User: The target is the Colicin D immunity protein, and I have two sequences, each numbered straight along its chain.
Target: MTKREQLYYLLEAFKRGEYDIPTFCEAYQDVFYPDIPYDELTHSELAVFDALGEVVARFSPHEDDFKACPGFYRTAKEIEAAIQKASSDLSKQS
Starting nanobody: QVQLVESGGGLVQPGRSLRLSCAASGYEISKYRSAWYRQAPGKQRELVASILPNGDTPYADSVKGRFTISRDNGKNTVYLQMNSLKPEDTAVYYCNVGAGAYWGQGTQVTVSS

The predicted pose of the binder on its target:
């Protein structure tokens, strides 16, 4: 599977309930970084997947992270919202 | 098996510098967030600095302008350059990678005259 196909698969698998938030974040980063698939994505797709990657990389399950760096880390609910936004943005591009 | 090994701690005078290293094995740090935390005796652990896969580097206010987090993906190693050290920087420093899942054993930094 190409990275593009894997990224779309992860979004759909999350929608089907096949991933919890920590597992999704790890899988997403494993596909998207460090070699971002510039050659496989349109400019508009890249903008969506890059924005999602920035949010996913900031996921933390630890309360002391949020105290130490207010406004930097993302909760599981924020990750879920970002995934939903990414899926919505991608569907508007076709 | 993931291993994180911190090194570079020691006893230094105020105003001096140290460079901490965190060598990772079994985990590709270029894909995930890496961070340094510290814990002084009798205090809660606090985040010092993070480096994201995209290169963003947020810092705690107490260390901004003095500390620099960086990484070398080829060596699978994260660094913390600590300049202008103060007695209040005295702590055990811990490396953390992934979604907070993996921790090193810590390295002691003591800043004292």
């Amino acid at each position: 599977m190409t990275k593009r196909e894997q990224l779309y698969y992860l979004l759909e698998a999350f929608k089907r309930g096949e991933y919890d938030i920590p597992t999704f974040c790890e899988a997403y980063q494993d596909v998207f970084y460090p070699d971002i698939p510039y050659d496989e994505l349109t400019h508009s797709e890249l903008a969506v997947f890059d924005a999602l990657g920035e949010v996913v990389a900031r996921f933390s399950p630890h309360e002391d992270d949020f105290k130490a760096c207010p406004g930097f880390y993302r909760t599981a609910k924020e990750i879920e919202a970002a995934i939903q936004k990414a899926s919505s943005d991608l569907s508007k591009q076709s | 098996q993931v291993q994180l090994v911190e090194s570079g701690g020691g006893l230094v005078q105020p105003g001096r510098s140290l460079r901490l290293s965190c060598a990772a094995s079994g985990y590709e740090i270029s894909k995930y967030r890496s961070a340094w935390y510290r814990q002084a005796p009798g205090k809660q652990r606090e985040l010092v600095a993070s480096i994201l896969p995209n290169g963003d580097t947020p810092y705690a206010d107490s260390v901004k302008g003095r500390f620099t987090i960086s990484r070398d993906n080829g060596k699978n190693t994260v660094y913390l350059q600590m300049n202008s050290l103060k007695p209040e920087d005295t702590a055990v420093y811990y490396c953390n990678v992934g979604a907070g899942a993996y921790w090193g054993q810590g390295t002691q930094v003591t800043v004292s005259s």

Model: All the structures and binding outcomes we discuss are computed predictions, not measurements.

User: Would P58A strengthen how the binder grips the target? Pro58, in CDR2, packs on the target's Phe72.

Model: Yes, it is predicted to strengthen binding, so Ala58 joins the parent. Ala58 packs on Cys69 as well as Phe72, and the binder's Leu52 now reaches Ala57, though Ala99 lets go of Phe59. The smaller side chain probably allows a closer fit.

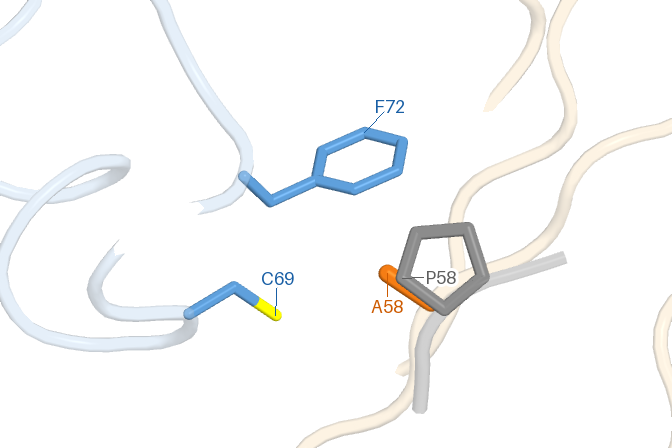
P58A up close, with the old side chain gray, the new one orange and the target's Cys69 and Phe72 blue. Only one of the repeated predictions is pictured each time, with dashes for its possible hydrogen bonds; the description keeps to bonds found in a majority of the models.

User: Explain how Y32K, R33Y and Y59D together change binding. In CDR1, Tyr32 packs on Glu26 and Gln29 and hydrogen-bonds to Asp30, while Arg33 forms a salt bridge with Asp65 and packs on Tyr73. Tyr59, in CDR2, only grazes Cys69.

Model: They erode it badly, by prediction, and the parent stays as it was. The model settles on no reliable pose, so there are no new contacts to read. One likely factor is that Tyr33 has no positive charge to offer Asp65.

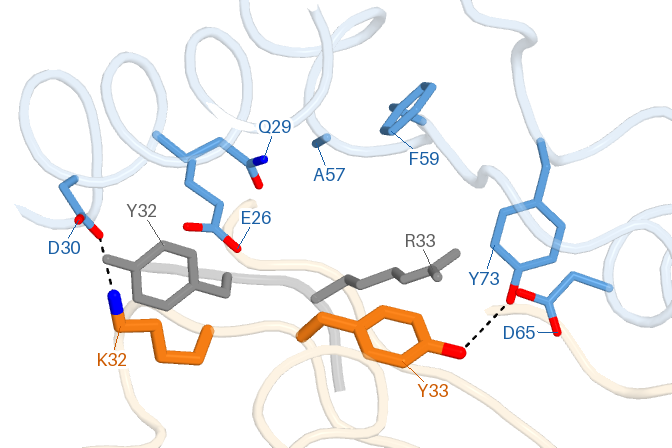
Y32K and R33Y near the target's Glu26, Asp30, Asp65 and Tyr73.

User: I wonder if you could help me understand the effect of S30I, Y32Q and T57F on how well the binder recognises the target. Ser30 packs on Pro34, Tyr32 has the contacts I just described, and Thr57 in CDR2 brushes Phe72.

Model: Predicted recognition looks essentially the same, so the parent is kept. Ile30 still packs on Pro34, and Phe57 still only brushes Phe72. Gln32 keeps the packing on Glu26 and Gln29, and its side chain hydrogen-bonds to Gln29, Asp30 and the backbone of Glu26. Glutamine is polar, which may be why it can stand in for tyrosine here.

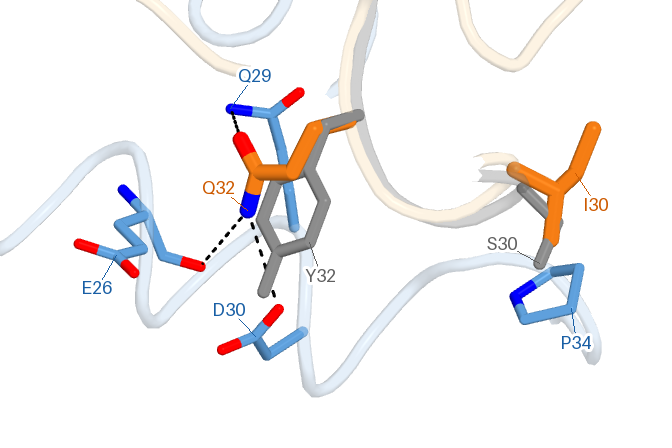
S30I and Y32Q beside the target's Glu26, Gln29, Asp30 and Pro34.

User: In a hypothetical where the parent acquires Y32H, L52Y and P53W, which direction would binding move? Tyr32 is as before. In CDR2, Leu52 packs on Ala57, Arg58 and Phe72, and Pro53 packs on Tyr33 and Ala57.

Model: Downward, and steeply, according to the prediction. The parent is unchanged. Again no dependable pose emerges, so the contacts can't say which replacement does the harm. Two bulky aromatic side chains entering a packed part of CDR2 may simply not fit.

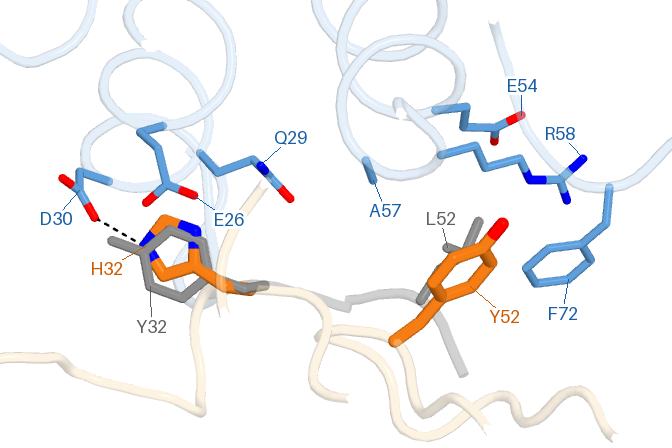
Y32H and L52Y near the target's Glu26, Asp30, Ala57, Arg58 and Phe72.

User: Evaluate Y32I, P53Q and A58V as a set: better binder, worse binder, or equivalent? Tyr32 and Pro53 touch what they did before, and Ala58 packs on Cys69 and Phe72.

Model: A much worse binder, as modelled, and the parent stands. This set also yields no pose worth reading. Isoleucine cannot hydrogen-bond to Asp30 through its side chain, which may contribute, but the three changes are not separated.

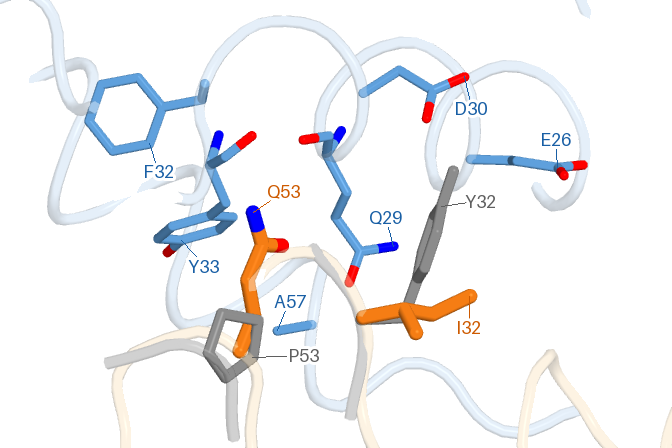
Y32I and P53Q laid onto the parent's pose, near the target's Glu26, Asp30, Tyr33 and Ala57.

User: Predict the direction in which Y32H, G100Y and A101G shift affinity for the target. Tyr32 still holds Glu26, Gln29 and Asp30. In CDR3, Gly100 just grazes His62 and Ala101 has no steady contact.

Model: Upward; predicted affinity rises, and all three replacements enter the parent. His32 packs on Glu26 and keeps the hydrogen bond to Asp30. Tyr100 packs on Pro22, Thr23 and Glu26 and hydrogen-bonds to Thr23, while Gly101 grazes Pro61 and His62. Arg33 loses its salt bridge with Asp65, so contacts are traded, not just added, and the gain can't be pinned on one change. His32 itself is evidently tolerable, despite the failed set in the fourth round.

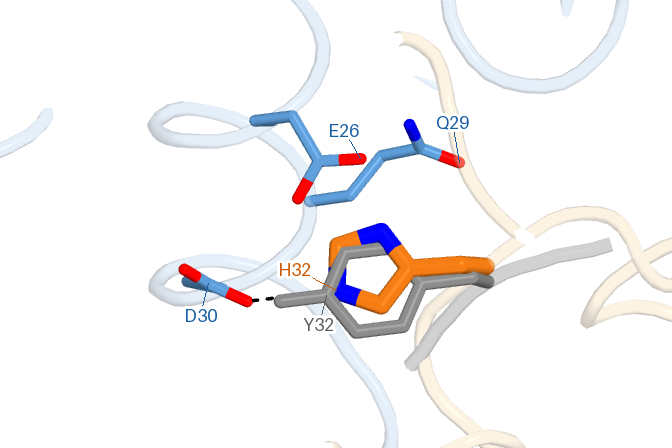
Y32H beside the target's Glu26, Gln29 and Asp30.

User: Would I29L, R33K and D56E strengthen the grip? Ile29 touches nothing steadily. Arg33 now has only loose contacts, Asp65 and Tyr73 among them. Asp56, in CDR2, forms a salt bridge with Arg58 and packs on Phe72.

Model: No, predicted binding stays roughly where it was, and so does the parent. Leu29 is still without a contact, Lys33 packs on Tyr73, and Glu56 keeps both of Asp56's contacts. Tyr37 and Asn96 lose their hold on His62. Each charged residue keeps its sign, which probably explains the small effect.

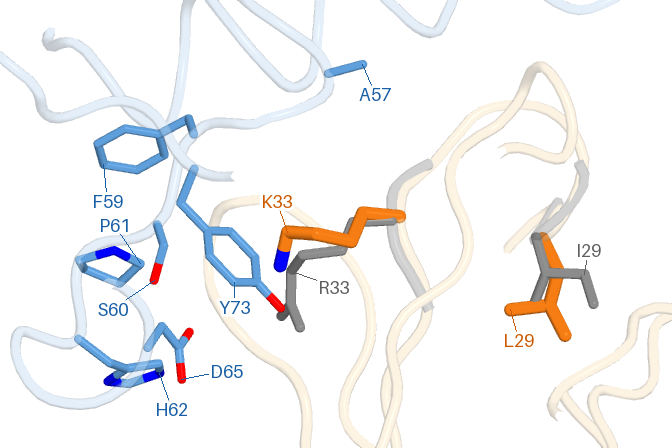
I29L and R33K near the target's Ala57, His62, Asp65 and Tyr73.

User: Explain how I29L, R33K and Y100G change binding. Ile29 and Arg33 are as in the last round, and Tyr100 packs on Pro22, Thr23 and Glu26, with a hydrogen bond to Thr23.

Model: They leave it about as it is, by prediction, and the parent is retained. Lys33 again packs on Tyr73, while Gly100 only skims Pro61 and His62. Ser30 regains Pro34, which may offset part of the loss. Tyr100's contacts seem less decisive than they look.

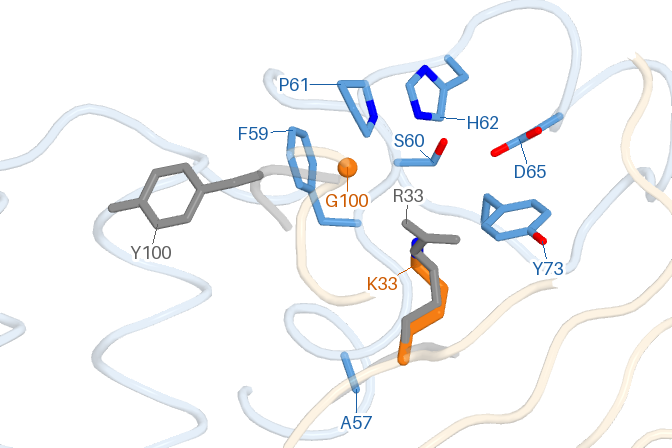
R33K and Y100G near the target's Ala57, Pro61, His62 and Tyr73.

User: I wonder if you could help me understand the effect of N54S alone on recognition. Asn54, in CDR2, hydrogen-bonds to the target's Glu54.

Model: Predicted recognition suffers, so the parent keeps Asn54. Ser54 barely meets Glu54, and the neighbouring Asp56 no longer packs on Phe72. Serine's shorter side chain probably cannot reach as asparagine does. With only one replacement, the loss can be assigned to it.

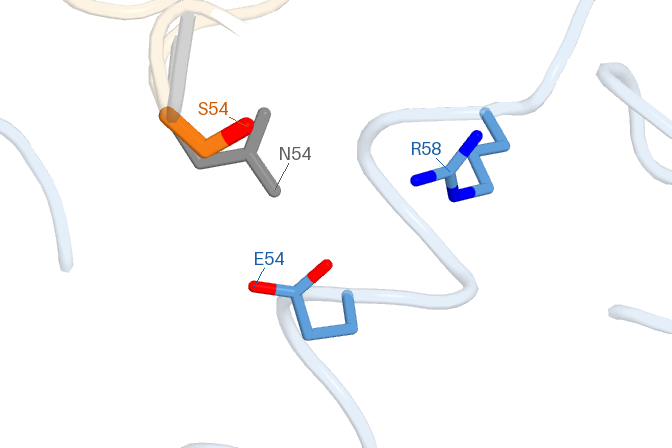
N54S beside the target's Glu54 and Arg58.

User: In a hypothetical where the parent acquires A99K and Y100R, which direction would binding move? In CDR3, Ala99 packs on Pro22, Glu26 and Phe59, and its backbone hydrogen-bonds to Glu26. Tyr100 is as described.

Model: Downward, the model predicts, and the parent is unchanged. Neither Lys99 nor Arg100 makes a steady contact, even with the acidic Glu26 nearby. Position 99 is closely packed, so a long lysine may be too large for it.

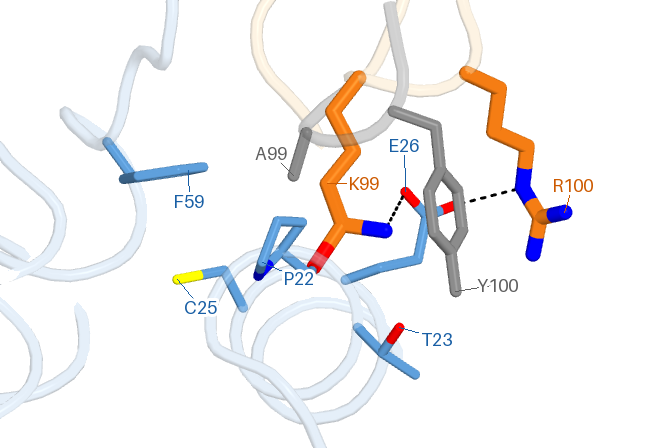
A99K and Y100R near the target's Pro22, Thr23, Glu26 and Phe59.

User: Evaluate R33F with G98Y: better binder, worse binder, or equivalent? Arg33 has its loose contacts around Asp65 and Tyr73, and Gly98 in CDR3 lightly touches Glu26 and Pro61.

Model: A far worse binder, as predicted, and neither replacement is kept. The model gives no pose it can stand behind. Phe33, like Tyr33 earlier, brings no positive charge to Asp65, which may be part of the trouble, though Tyr98 could equally be at fault.

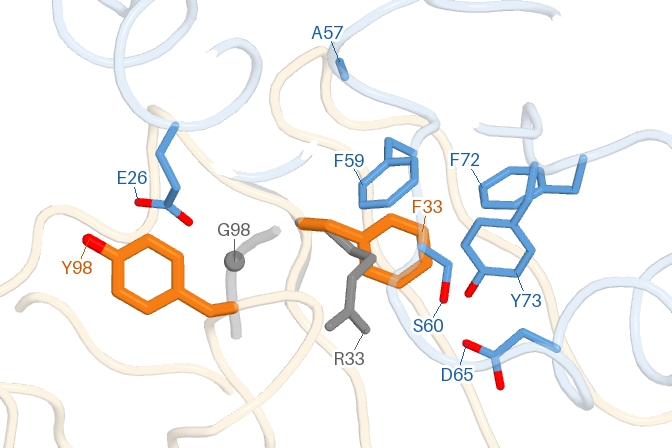
R33F and G98Y laid onto the parent's pose, near the target's Glu26, Phe59, Asp65 and Tyr73.

User: Predict the direction in which I29L, D56E and Y100L shift affinity. Ile29 has no steady contact, Asp56 holds Arg58 and Phe72, and Tyr100 holds Pro22, Thr23 and Glu26.

Model: Upward; affinity is expected to rise, and all three pass into the parent. Leu100 packs on Pro22 and Glu26 but gives up the hydrogen bond to Thr23. Glu56 keeps its salt bridge and packing, and Leu29 stays out of contact. Elsewhere, His32 reaches Gln29 and Ala99 reaches Cys25. Leucine's nonpolar side chain suits Pro22, but the set doesn't show which replacement matters.

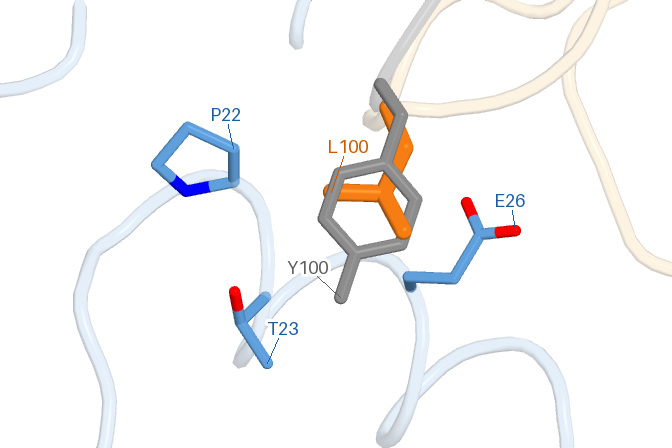
Y100L beside the target's Pro22, Thr23 and Glu26.

User: Would A58Y and G98D strengthen the grip? Ala58 packs on Cys69 and Phe72, and Gly98 skims Glu26 and Pro61.

Model: No, they are predicted to weaken it severely, and the parent remains. No trustworthy pose comes out. Tyr58 is far larger than alanine, so crowding is plausible, but Asp98 also brings a negative charge near Glu26.

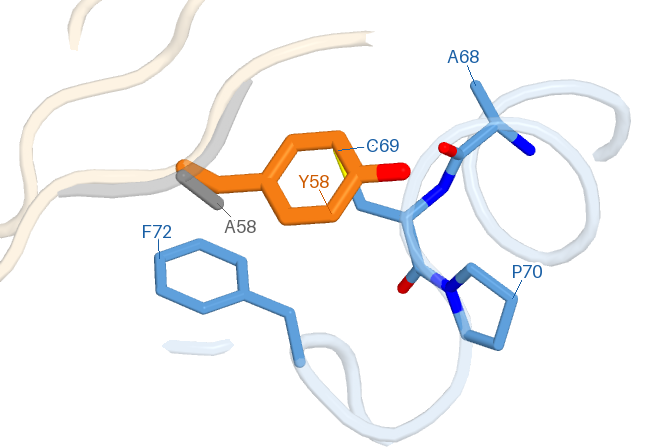
A58Y laid onto the parent's pose, near the target's Ala68, Cys69 and Phe72.

User: Explain how G98H and Y102F change binding. Gly98 is as before, and Tyr102, also in CDR3, barely meets Glu26.

Model: They erode it heavily in the prediction, and the parent is kept. His98 does pack on Ser60, Pro61 and His62, while Phe102 touches nothing steadily. Tyr27 stops packing on Glu26, and Lys31 on Asp30 and Tyr33. A bulky side chain at 98 may displace its surroundings, but the contacts don't fully account for so large a drop.

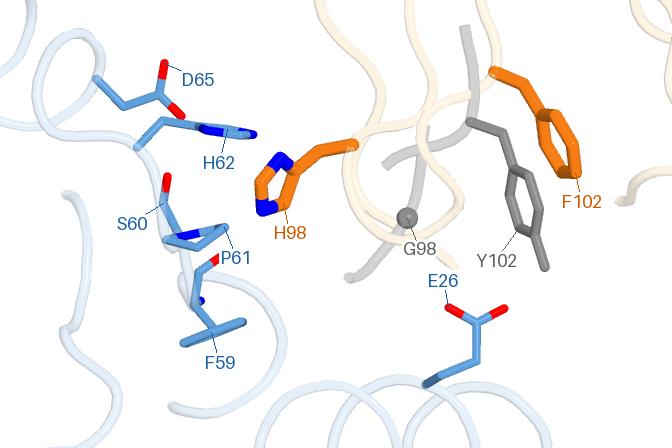
G98H and Y102F near the target's Glu26, Ser60, Pro61 and His62.

User: I wonder if you could help me understand the effect of P53R and A99S on recognition. Pro53 packs on Tyr33 and Ala57. Ala99 packs on Pro22, Cys25, Glu26 and Phe59, with its backbone hydrogen bond to Glu26.

Model: Predicted recognition improves, and both replacements join the parent. Arg53 packs on the same two residues. Ser99 keeps everything alanine had and adds a hydrogen bond to Gln29, perhaps because it is polar yet still small. Arg33 also regains its salt bridge with Asp65. The two changes are not tested apart.

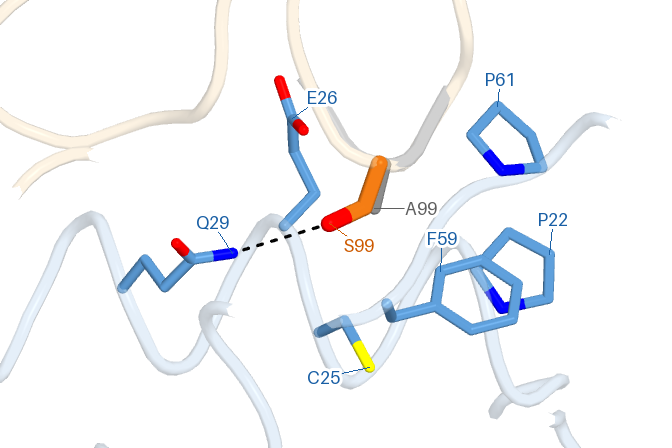
A99S beside the target's Pro22, Cys25, Glu26, Gln29 and Phe59.

User: In a hypothetical where the parent acquires S50F, N54K and A58V, which direction would binding move? In CDR2, Ser50 packs on Phe72 and Tyr73 and hydrogen-bonds to Tyr73, Asn54 now only brushes Glu54, and Ala58 packs on Cys69 and Phe72.

Model: Sharply downward, by prediction, so the parent holds. Phe50 merely grazes Ala57, Val58 has no steady contact, and Lys54 packs on Asp30. The salt bridge between Arg33 and Asp65 goes too. Phenylalanine is bulkier than serine and cannot replace its side-chain hydrogen bond, a probable part of the loss.

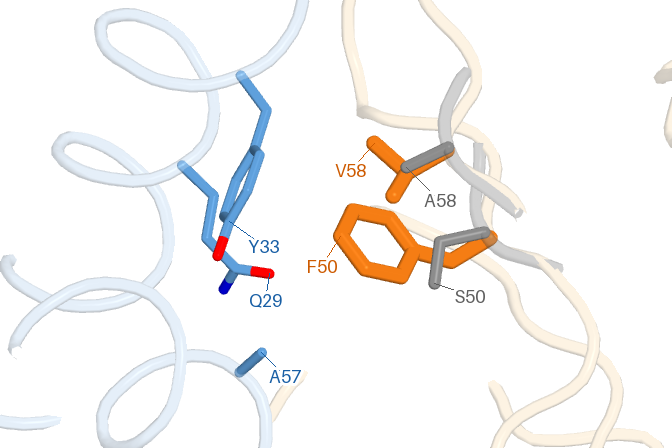
S50F and A58V, with the parent binder laid onto the new pose, near the target's Gln29, Tyr33 and Ala57.

User: Evaluate R33K with R53P, which restores the starting proline: better, worse, or equivalent? Arg33 has its salt bridge with Asp65, and Arg53 packs on Tyr33 and Ala57.

Model: Equivalent, as far as the model can tell, and the parent keeps both arginines. Lys33 packs on Tyr73 without the salt bridge, and Pro53 packs just where Arg53 did. Leu47 regains Cys69 and Tyr73, while Tyr37 and Asn96 lose His62. These gains and losses may roughly cancel.

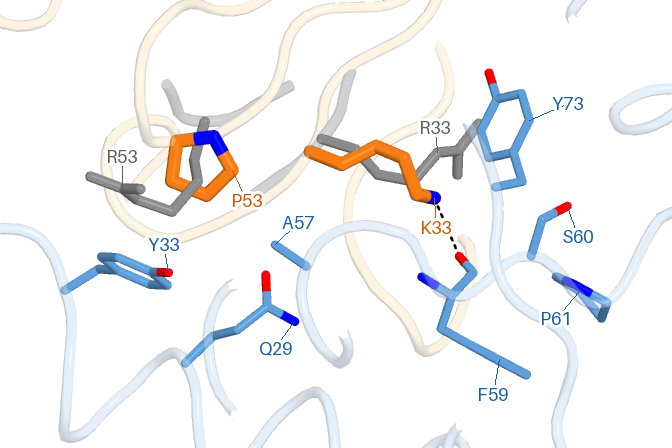
R33K and R53P near the target's Tyr33, Ala57, Phe59 and Tyr73.

User: Which design is the overall best, then?

Model: The parent from the round that brought in P53R and A99S. It carries I29L, Y32H, P53R, D56E, P58A, A99S, G100L and A101G, and is predicted to bind far better than the starting design.
Final nanobody: QVQLVESGGGLVQPGRSLRLSCAASGYELSKHRSAWYRQAPGKQRELVASILRNGETAYADSVKGRFTISRDNGKNTVYLQMNSLKPEDTAVYYCNVGSLGYWGQGTQVTVSS

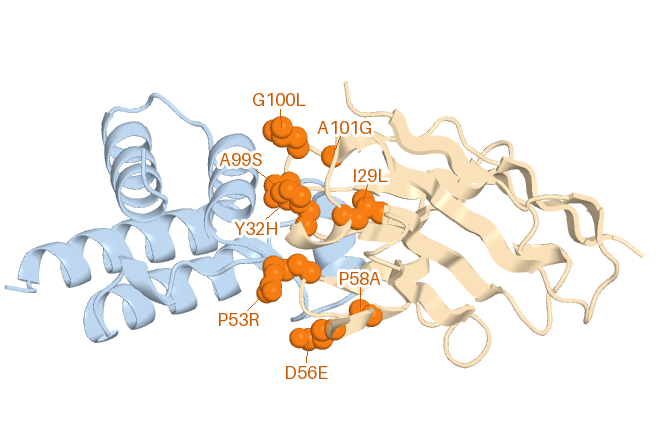
The whole final complex, target pale blue and binder pale orange, with the side chains that differ from the start as orange spheres.

User: What does this target want from a binder?

Model: The predictions favor a basic residue at 33, near Asp65: lysine roughly matches arginine, while the sets with tyrosine or phenylalanine fail. At 32, they favor a polar side chain that can hydrogen-bond to Asp30, such as histidine or glutamine. An acid at 56 pairs with Arg58, and either length serves.

Small residues suit the crowded spots. Keep alanine at 58, since the sets with valine or tyrosine do badly, and serine at 50, for Tyr73. Position 99 favors alanine or serine over lysine. Glycine at 98 looks safest, as every set that replaces it falls far, though never tested alone. Asn54 is the clearest single case: shortening it to serine costs predicted binding.

Other positions are more forgiving. Position 53 accepts proline or arginine, and 100 accepts glycine, tyrosine or leucine, with leucine in the best design. Avoid bulk at 50, 58 and 98, and avoid losing the positive charge at 33. Most of these lessons come from replacements made together, so they are leanings, not proofs.